The target was a LppP/LprE family lipoprotein from an unclassified Curtobacterium, possibly just one domain of it.

Target sequence: MPAPSGLPEARWDASHATTTIFDPCAALSSVVVPIEGATASSPYAILLFHDGRYLGTATKEQYGFFPQTSRTSDATIAVTYTYPRAGETDAAASGRSEATFTWDASAGRVVMRGDVPPQG

Starting minibinder sequence: QRKRKMKEFILNLLKQLIEIKKEPNFSKESAKEQIQFNAIILEIAKKQGIFDEKMKKIFKEFKKDLEKFLKQ

Predicted complex (target, then binder):
Amino acid sequence: MPAPSGLPEARWDASHATTTIFDPCAALSSVVVPIEGATASSPYAILLFHDGRYLGTATKEQYGFFPQTSRTSDATIAVTYTYPRAGETDAAASGRSEATFTWDASAGRVVMRGDVPPQG
Amino acid sequence: QRKRKMKEFILNLLKQLIEIKKEPNFSKESAKEQIQFNAIILEIAKKQGIFDEKMKKIFKEFKKDLEKFLKQ
Repeated sequence: MPAPSGLPEARWDASHATTTIFDPCAALSSVVVPIEGATASSPYAILLFHDGRYLGTATKEQYGFFPQTSRTSDATIAVTYTYPRAGETDAAASGRSEATFTWDASAGRVVMRGDVPPQG
Repeated sequence: QRKRKMKEFILNLLKQLIEIKKEPNFSKESAKEQIQFNAIILEIAKKQGIFDEKMKKIFKEFKKDLEKFLKQ
């Protein structure tokens, strides 16, 4: 997996990966990985897996702030992103974007619904 | 049973990653990215309590091969 866009020297921090909703029996699973030396606004990768297969990151861009992930069904993971609205500090960030990622077995790929954070 | 399924999941993933390394377009950049990704997969195996001697050997050999590739 490539380094995050805009941070070509960053390294992903495997030791702090979040695996809490990873389920080998489910159609879709995720792992959240920070970069080394992460701050609140540092990018997080959401890795997606199906049946022993790595599918890539959930989005082409990686967004700052820890994404809240939850399983809503065997095939669907919901993500709540946090972002600072205009004029907000990182500590006061109140922007939220909601997305779902679903393994679509007939298409053989993940389908995203909802929104990602606005580009800054 | 869940633990056995998790082992199968990780082992199958490692097999696929080994096959990707054999592709003719596999580059030094691909190898650098793969080393980081393998560290993530290793951490999953450890956190799920399924890291054993078979996996340790596979991860060790794969890391050695990738590092050798980078030094060519």

All structures and binding changes described here are a computational model's predictions, not experimental observations.

## Variant 1: E33→W

The edit E33→W, in the binder's second helix, ranked far better than the starting design. Glutamate had touched only target M1 and P2. Tryptophan kept both, reached A3, P4 and W12, and hydrogen-bonded to the P2 backbone. A broad ring with an NH donor probably suited this largely nonpolar stretch better than a carboxylate did. This variant became the incumbent, the base for further edits.

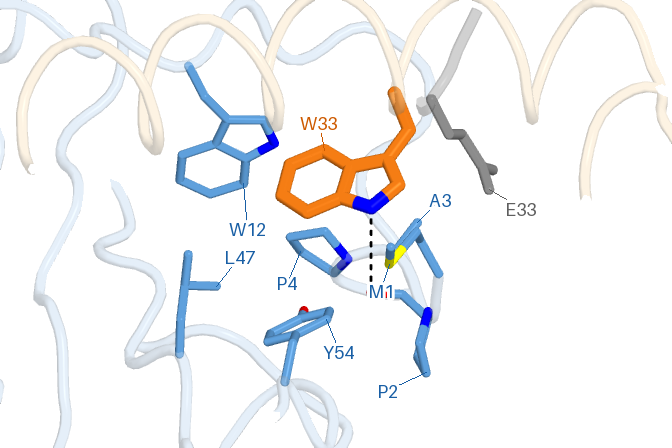
E33→W among target M1, P2, A3, P4 and W12, with the old side chain gray, the new one orange and target residues blue. In every panel, a dashed line is a polar contact in that particular model; the text counts only contacts that most of the models share.

## Variant 2: F9→L

In the first helix, F9→L was computed to be strongly unfavorable. Phenylalanine had rested against target F22, F49 and G52, whereas leucine reached only P24. Binder M6 also lost target F22. Hydrophobicity alone seemed insufficient here, perhaps because leucine lacked the ring's reach and flat face.

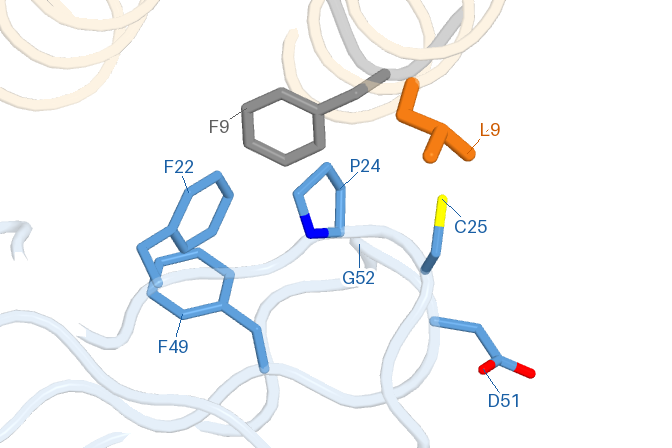
F9→L near target F22, P24, F49 and G52.

## Variant 3: Q36→D

Q36→D, in the second helix, ranked worse than the incumbent. Aspartate retained glutamine's packing and backbone hydrogen bond with target W12 and added a salt bridge to R11. Elsewhere, binder W33 lost its bond to target P2, and binder I20 left target M1. The new charge pair may not have repaid those losses and the cost of desolvating a carboxylate.

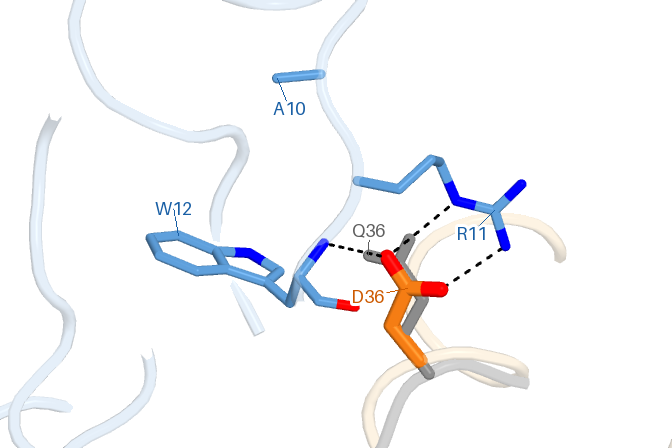
Q36→D beside target A10, R11 and W12.

## Variant 4: K71→A

With K71→A in the third helix, the design ranked far worse. Neither side chain had a lasting contact with the target. The binder's I20 again left target M1, and its W33 lost the bond to P2, but the contacts did not explain how so remote an edit could cost so much.

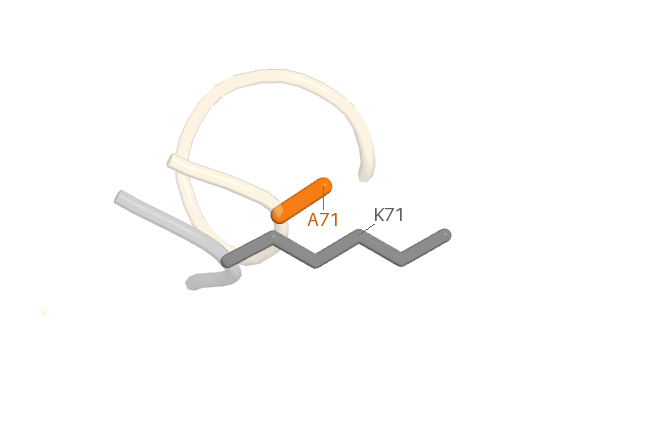
K71→A, with no target residue close enough to be drawn.

## Variant 5: Q36→M and F37→I

The neighboring second-helix edits Q36→M and F37→I were together computed to be highly unfavorable. Glutamine had hydrogen-bonded to the backbone of target W12, and phenylalanine had lain against M1, L47 and Y54. The variant could not be placed reliably on the target. Methionine lacks glutamine's amide and isoleucine branches close to the backbone, but neither edit could be singled out.

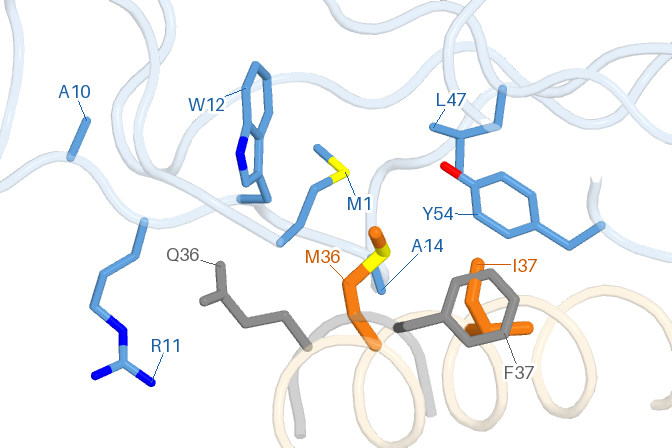
Q36→M and F37→I with target M1, W12, L47 and Y54.

## Variant 6: F37→L

F37→L, made alone, ranked better. Leucine kept target M1 and Y54 but gave up L47. Meanwhile the first helix gained contacts: binder N12 met target G52, binder L13 formed a backbone-to-backbone hydrogen bond with G52, and binder Q16 bonded to the backbone of target Y54. The smaller side chain may have let that helix settle closer. The edit joined W33 in the incumbent.

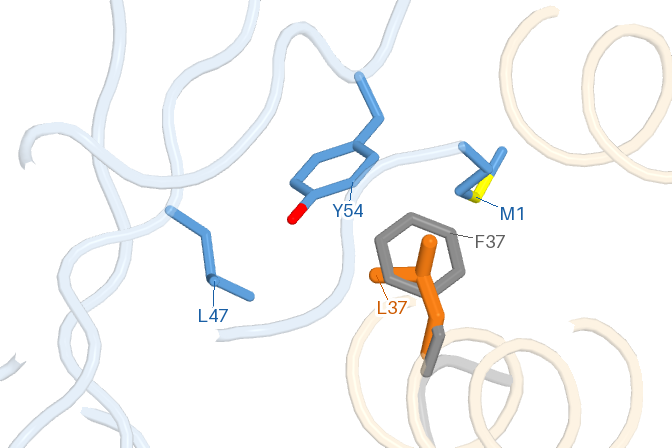
F37→L next to target M1, L47 and Y54.

## Variant 7: Q36→E and E43→L

Pairing Q36→E with E43→L in the second helix gave a far worse ranking. Residue 36 traded its hydrogen bond to the target W12 backbone for one to A14. At 43, glutamate had packed against target A14 and S15, while leucine only grazed A14, A17 and T19. Binder N12 and L13 also lost their recently gained interactions with target G52. Either edit could have been responsible.

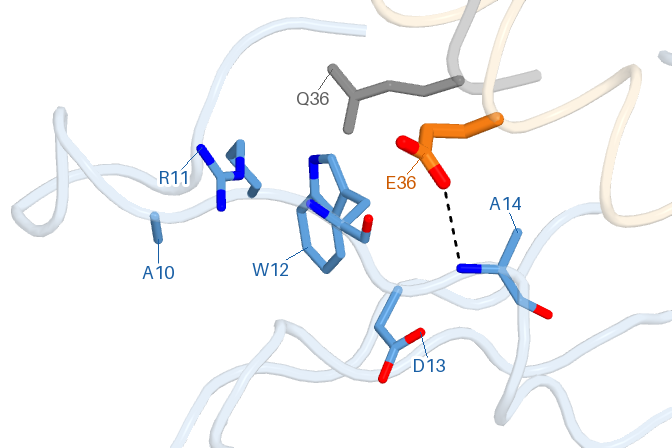
Q36→E near target R11, W12 and A14.

## Variant 8: N12→F and I44→L

N12→F in the first helix, combined with I44→L in the second, ranked far below the incumbent. Asparagine had touched target G52, and isoleucine F22 and V31. No dependable binding pose emerged for the variant. A bulky ring might have crowded the G52 loop, although the pair left the cause open.

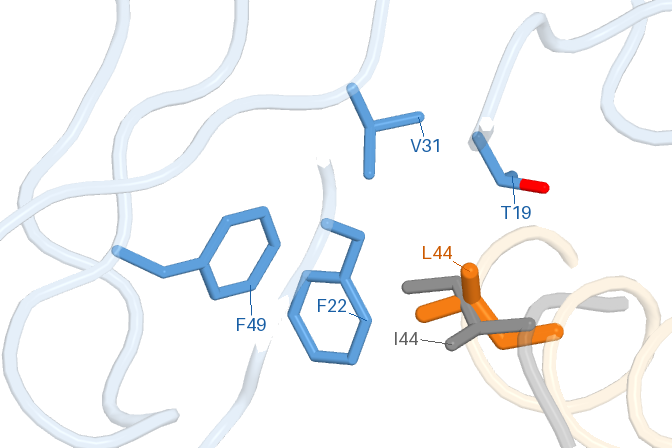
I44→L among target T19, F22, V31 and F49.

## Variant 9: I44→L and K47→R

I44→L with K47→R, both in the second helix, was computed to be favorable. Leucine kept target F22 and exchanged V31 for T19. Lysine had hydrogen-bonded only to the backbone of target A17; arginine kept that bond and added others to the S15 backbone and to T19. Its several donors plausibly suited this loop, though neither edit was isolated. Both entered the incumbent, and leucine's acceptance here cast suspicion on N12→F in the previous variant.

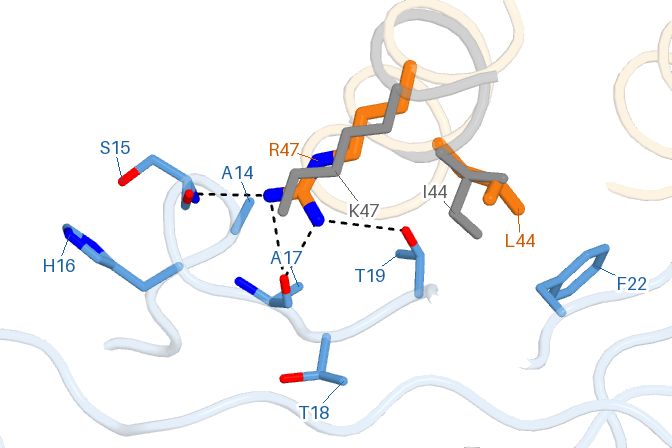
K47→R and I44→L along target S15, A17, T19 and F22.

## Variant 10: F9→N and S30→W

The combination of F9→N in the first helix and S30→W in the second ranked far worse. Phenylalanine had by then spanned target F22, P24, F49, H50, D51 and G52. Asparagine held only P24 and D51, hydrogen-bonding to their backbones. Serine had bonded to the target M1 backbone, whereas tryptophan found no stable partner. Both losses could have mattered.

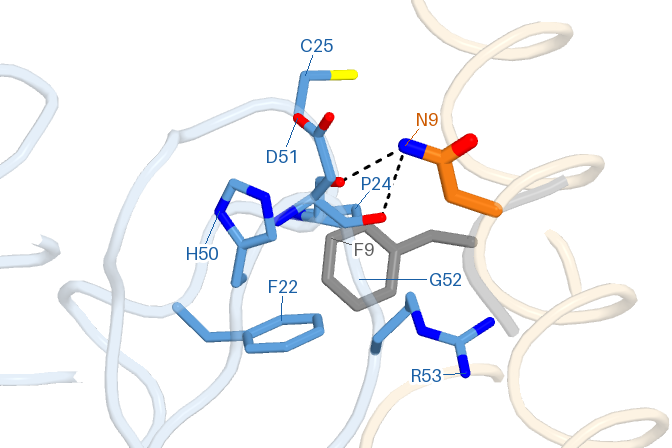
F9→N by target F22, P24, D51 and G52.

## Variant 11: K5→N and L44→Q

K5→N in the first helix plus L44→Q in the second was computed to be very unfavorable. Lysine had lain along target P24 and C25, and leucine against T19 and F22. The variant's placement was too uncertain to read new contacts. Each edit replaced nonpolar packing surface with an amide, a possible cause that could not be pinned on either.

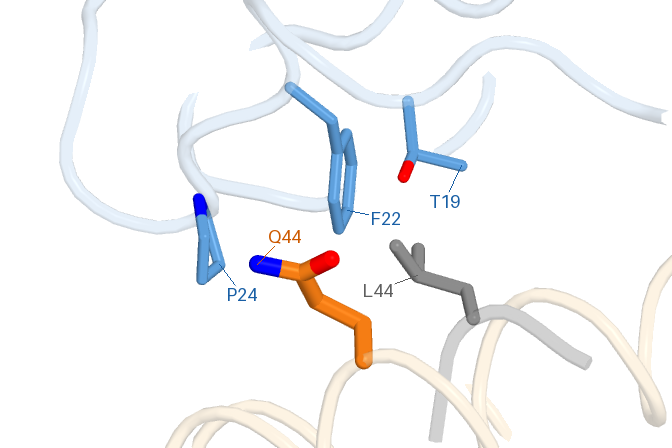
L44→Q near target T19, F22 and P24.

## Variant 12: E29→L

A far worse ranking followed E29→L in the second helix. Glutamate had only brushed target P8, and leucine packed against it, with no other contact changes noted. The contacts did not account for this result.

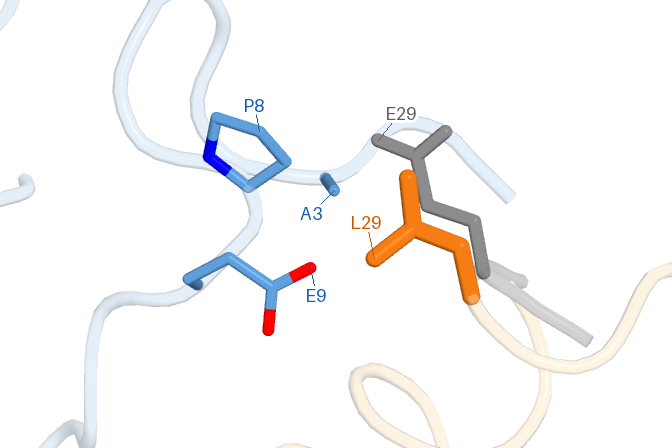
E29→L with target A3, P8 and E9.

## Variant 13: L13→H

L13→H, in the first helix, ranked far worse. Leucine had nestled against target F49, G52, R53 and Y54, with its backbone bonded to G52. Histidine kept no consistent contact, and nearby binder F9 lost target P24, H50 and D51. A polar ring probably fit poorly between the target's aromatic side chains, unsettling the adjacent helical turn too.

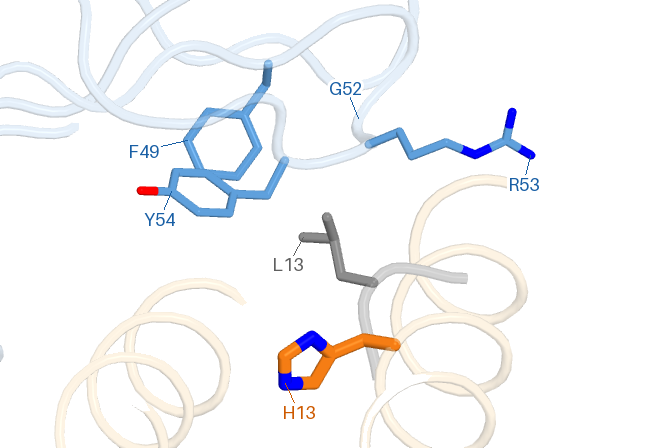
L13→H facing target F49, G52, R53 and Y54.

## Variant 14: W33→F

Shrinking the ring with W33→F was computed to be unfavorable. Phenylalanine retained target M1, A3, P4, W12 and Y54, but lost L47 and both the packing and the hydrogen bond at P2. Tryptophan's advantage therefore probably came from its larger surface and its NH, which phenylalanine lacks.

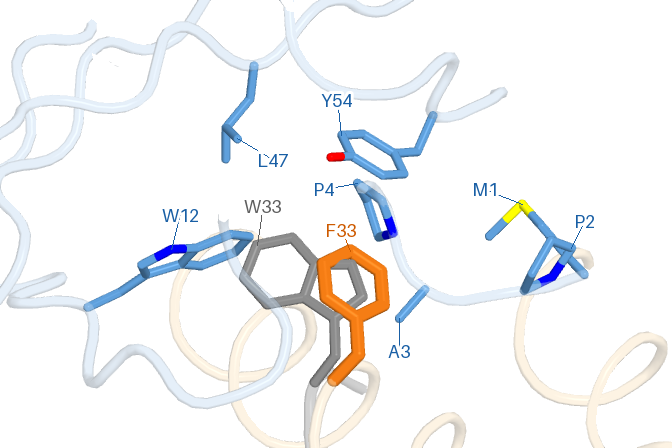
W33→F among target M1, P2, P4, W12, L47 and Y54.

## Variant 15: L17→I

The first-helix edit L17→I ranked far worse. Leucine had touched target M1, while isoleucine made no persistent contact. Binder Q16 also lost its packing with target Y54, and binder W33 lost target L47 and Y54. Since the two side chains are isomers, shape was the likely issue: branching nearer the backbone may have disturbed packing between the binder's helices.

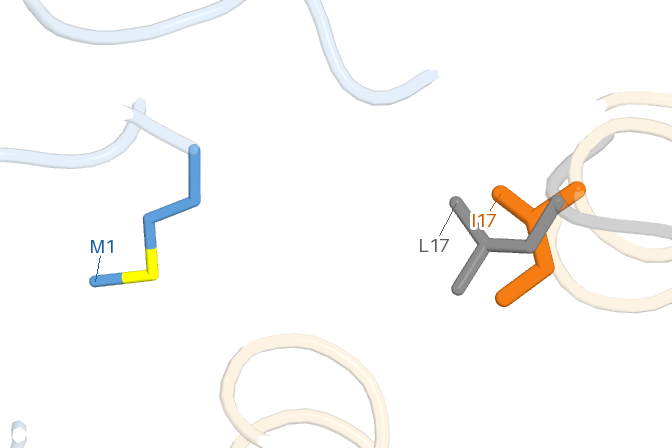
L17→I beside target M1.

## Variant 16: L37→F and L44→A

Restoring phenylalanine with L37→F, together with L44→A, was computed to be strongly unfavorable. The ring added target L47 and F49 to leucine's contact with Y54, while alanine kept F22 but lost T19. In the first helix, binder M6, F9 and N12 lost target F22, H50 and G52, respectively. This agreed with the earlier preference for leucine at 37, although shortening residue 44 may also have contributed.

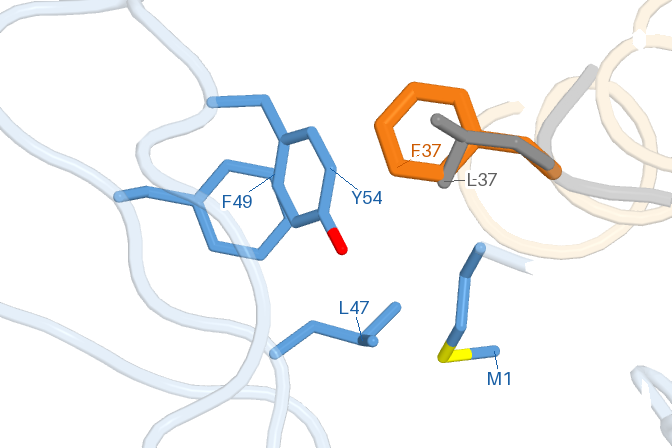
L37→F with target M1, L47, F49 and Y54.

## Variant 17: A39→E

A39→E, in the second helix, ranked worse. Both side chains merely skimmed target A14, but binder W33 lost its packing against target P2, A3 and P4. That loss may have mattered, though the contacts did not show how glutamate brought it about.

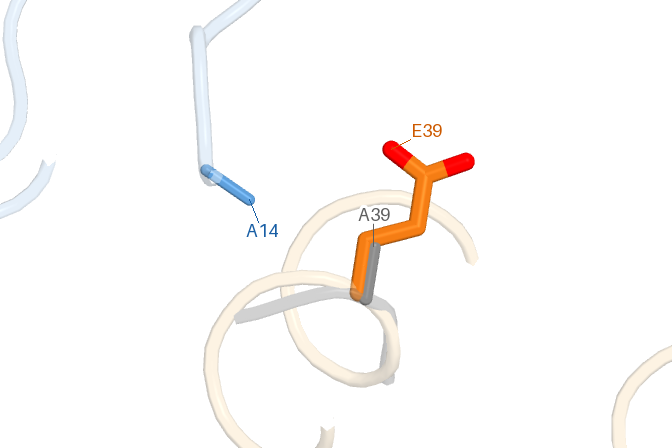
A39→E near target A14.

## Variant 18: F9→E

Introducing a charge with F9→E put the design far below the incumbent in rank. Of the ring's partners, glutamate kept only target D51, and the backbone bond between binder L13 and target G52 disappeared. Lost aromatic packing and an acid placed beside another acid were both plausible costs.

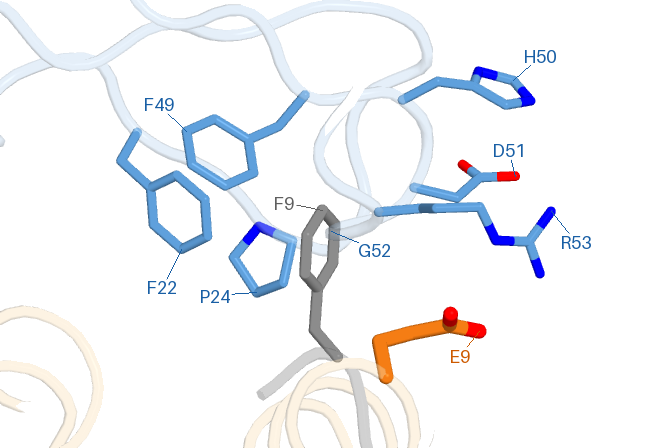
F9→E near target F22, F49, D51 and G52.

## Variant 19: F9→V

F9→V was computed to be highly unfavorable. Valine touched target P24 and G52 but did not reach F22, F49, H50 or D51. As with leucine, asparagine and glutamate here, contact with both target phenylalanines vanished, suggesting that the site needed a ring able to span them.

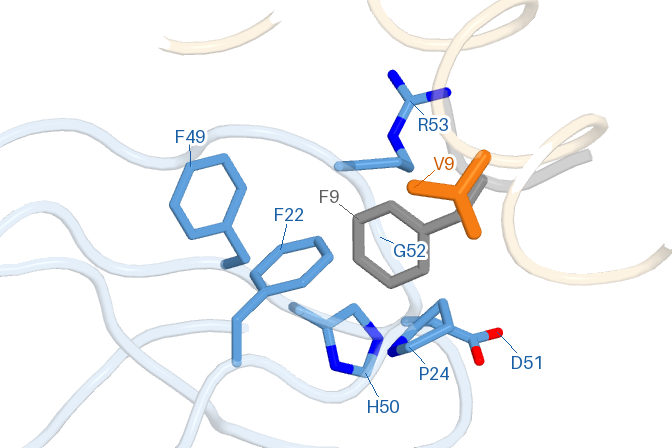
F9→V by target F22, P24, F49 and G52.

## The resulting design

The best design overall was variant 9, carrying E33→W, F37→L, I44→L and K47→R. It ranked far better than the start, and its interface was predicted with confidence.

Final sequence: QRKRKMKEFILNLLKQLIEIKKEPNFSKESAKWQIQLNAIILELAKRQGIFDEKMKKIFKEFKKDLEKFLKQ

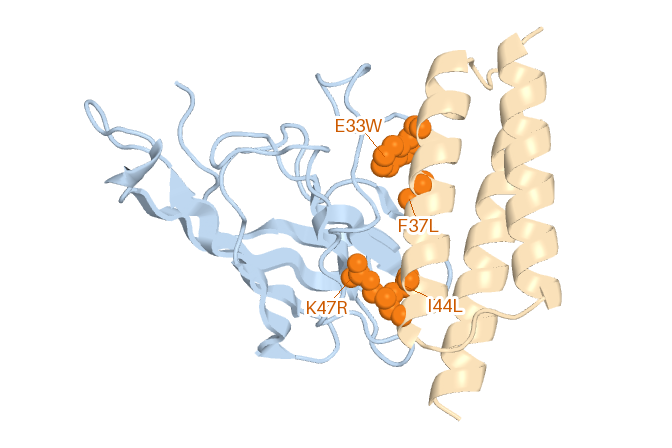
The whole final complex, with the target pale blue, the binder pale orange and side chains that differ from the start as orange spheres.

## What the predictions favored

The predictions favored two helices presenting closely fitted nonpolar side chains. On the binder's first helix, the key residues were phenylalanine at 9, spanning target F22 and F49, leucine at 13 against target F49 and the G52 to Y54 stretch, and leucine at 17 by target M1. On the second, tryptophan at 33 covered the target's N-terminal residues and W12, and leucine was preferred to phenylalanine at 37, beside target Y54.

Hydrogen bonds to the target's backbone accompanied this packing, notably from binder Q16, S30, Q36 and R47. Arginine at 47, along the target's S15 to T19 loop, was favored as a pair with leucine at 44, which lay against target T19 and F22.

The predictions argued against nonaromatic replacements at binder position 9, histidine at 13, isoleucine at 17, a smaller ring at 33, and acids at 36 or 39, even when a salt bridge formed. They also favored leaving binder E29 and K71 in place, for reasons the contacts did not reveal.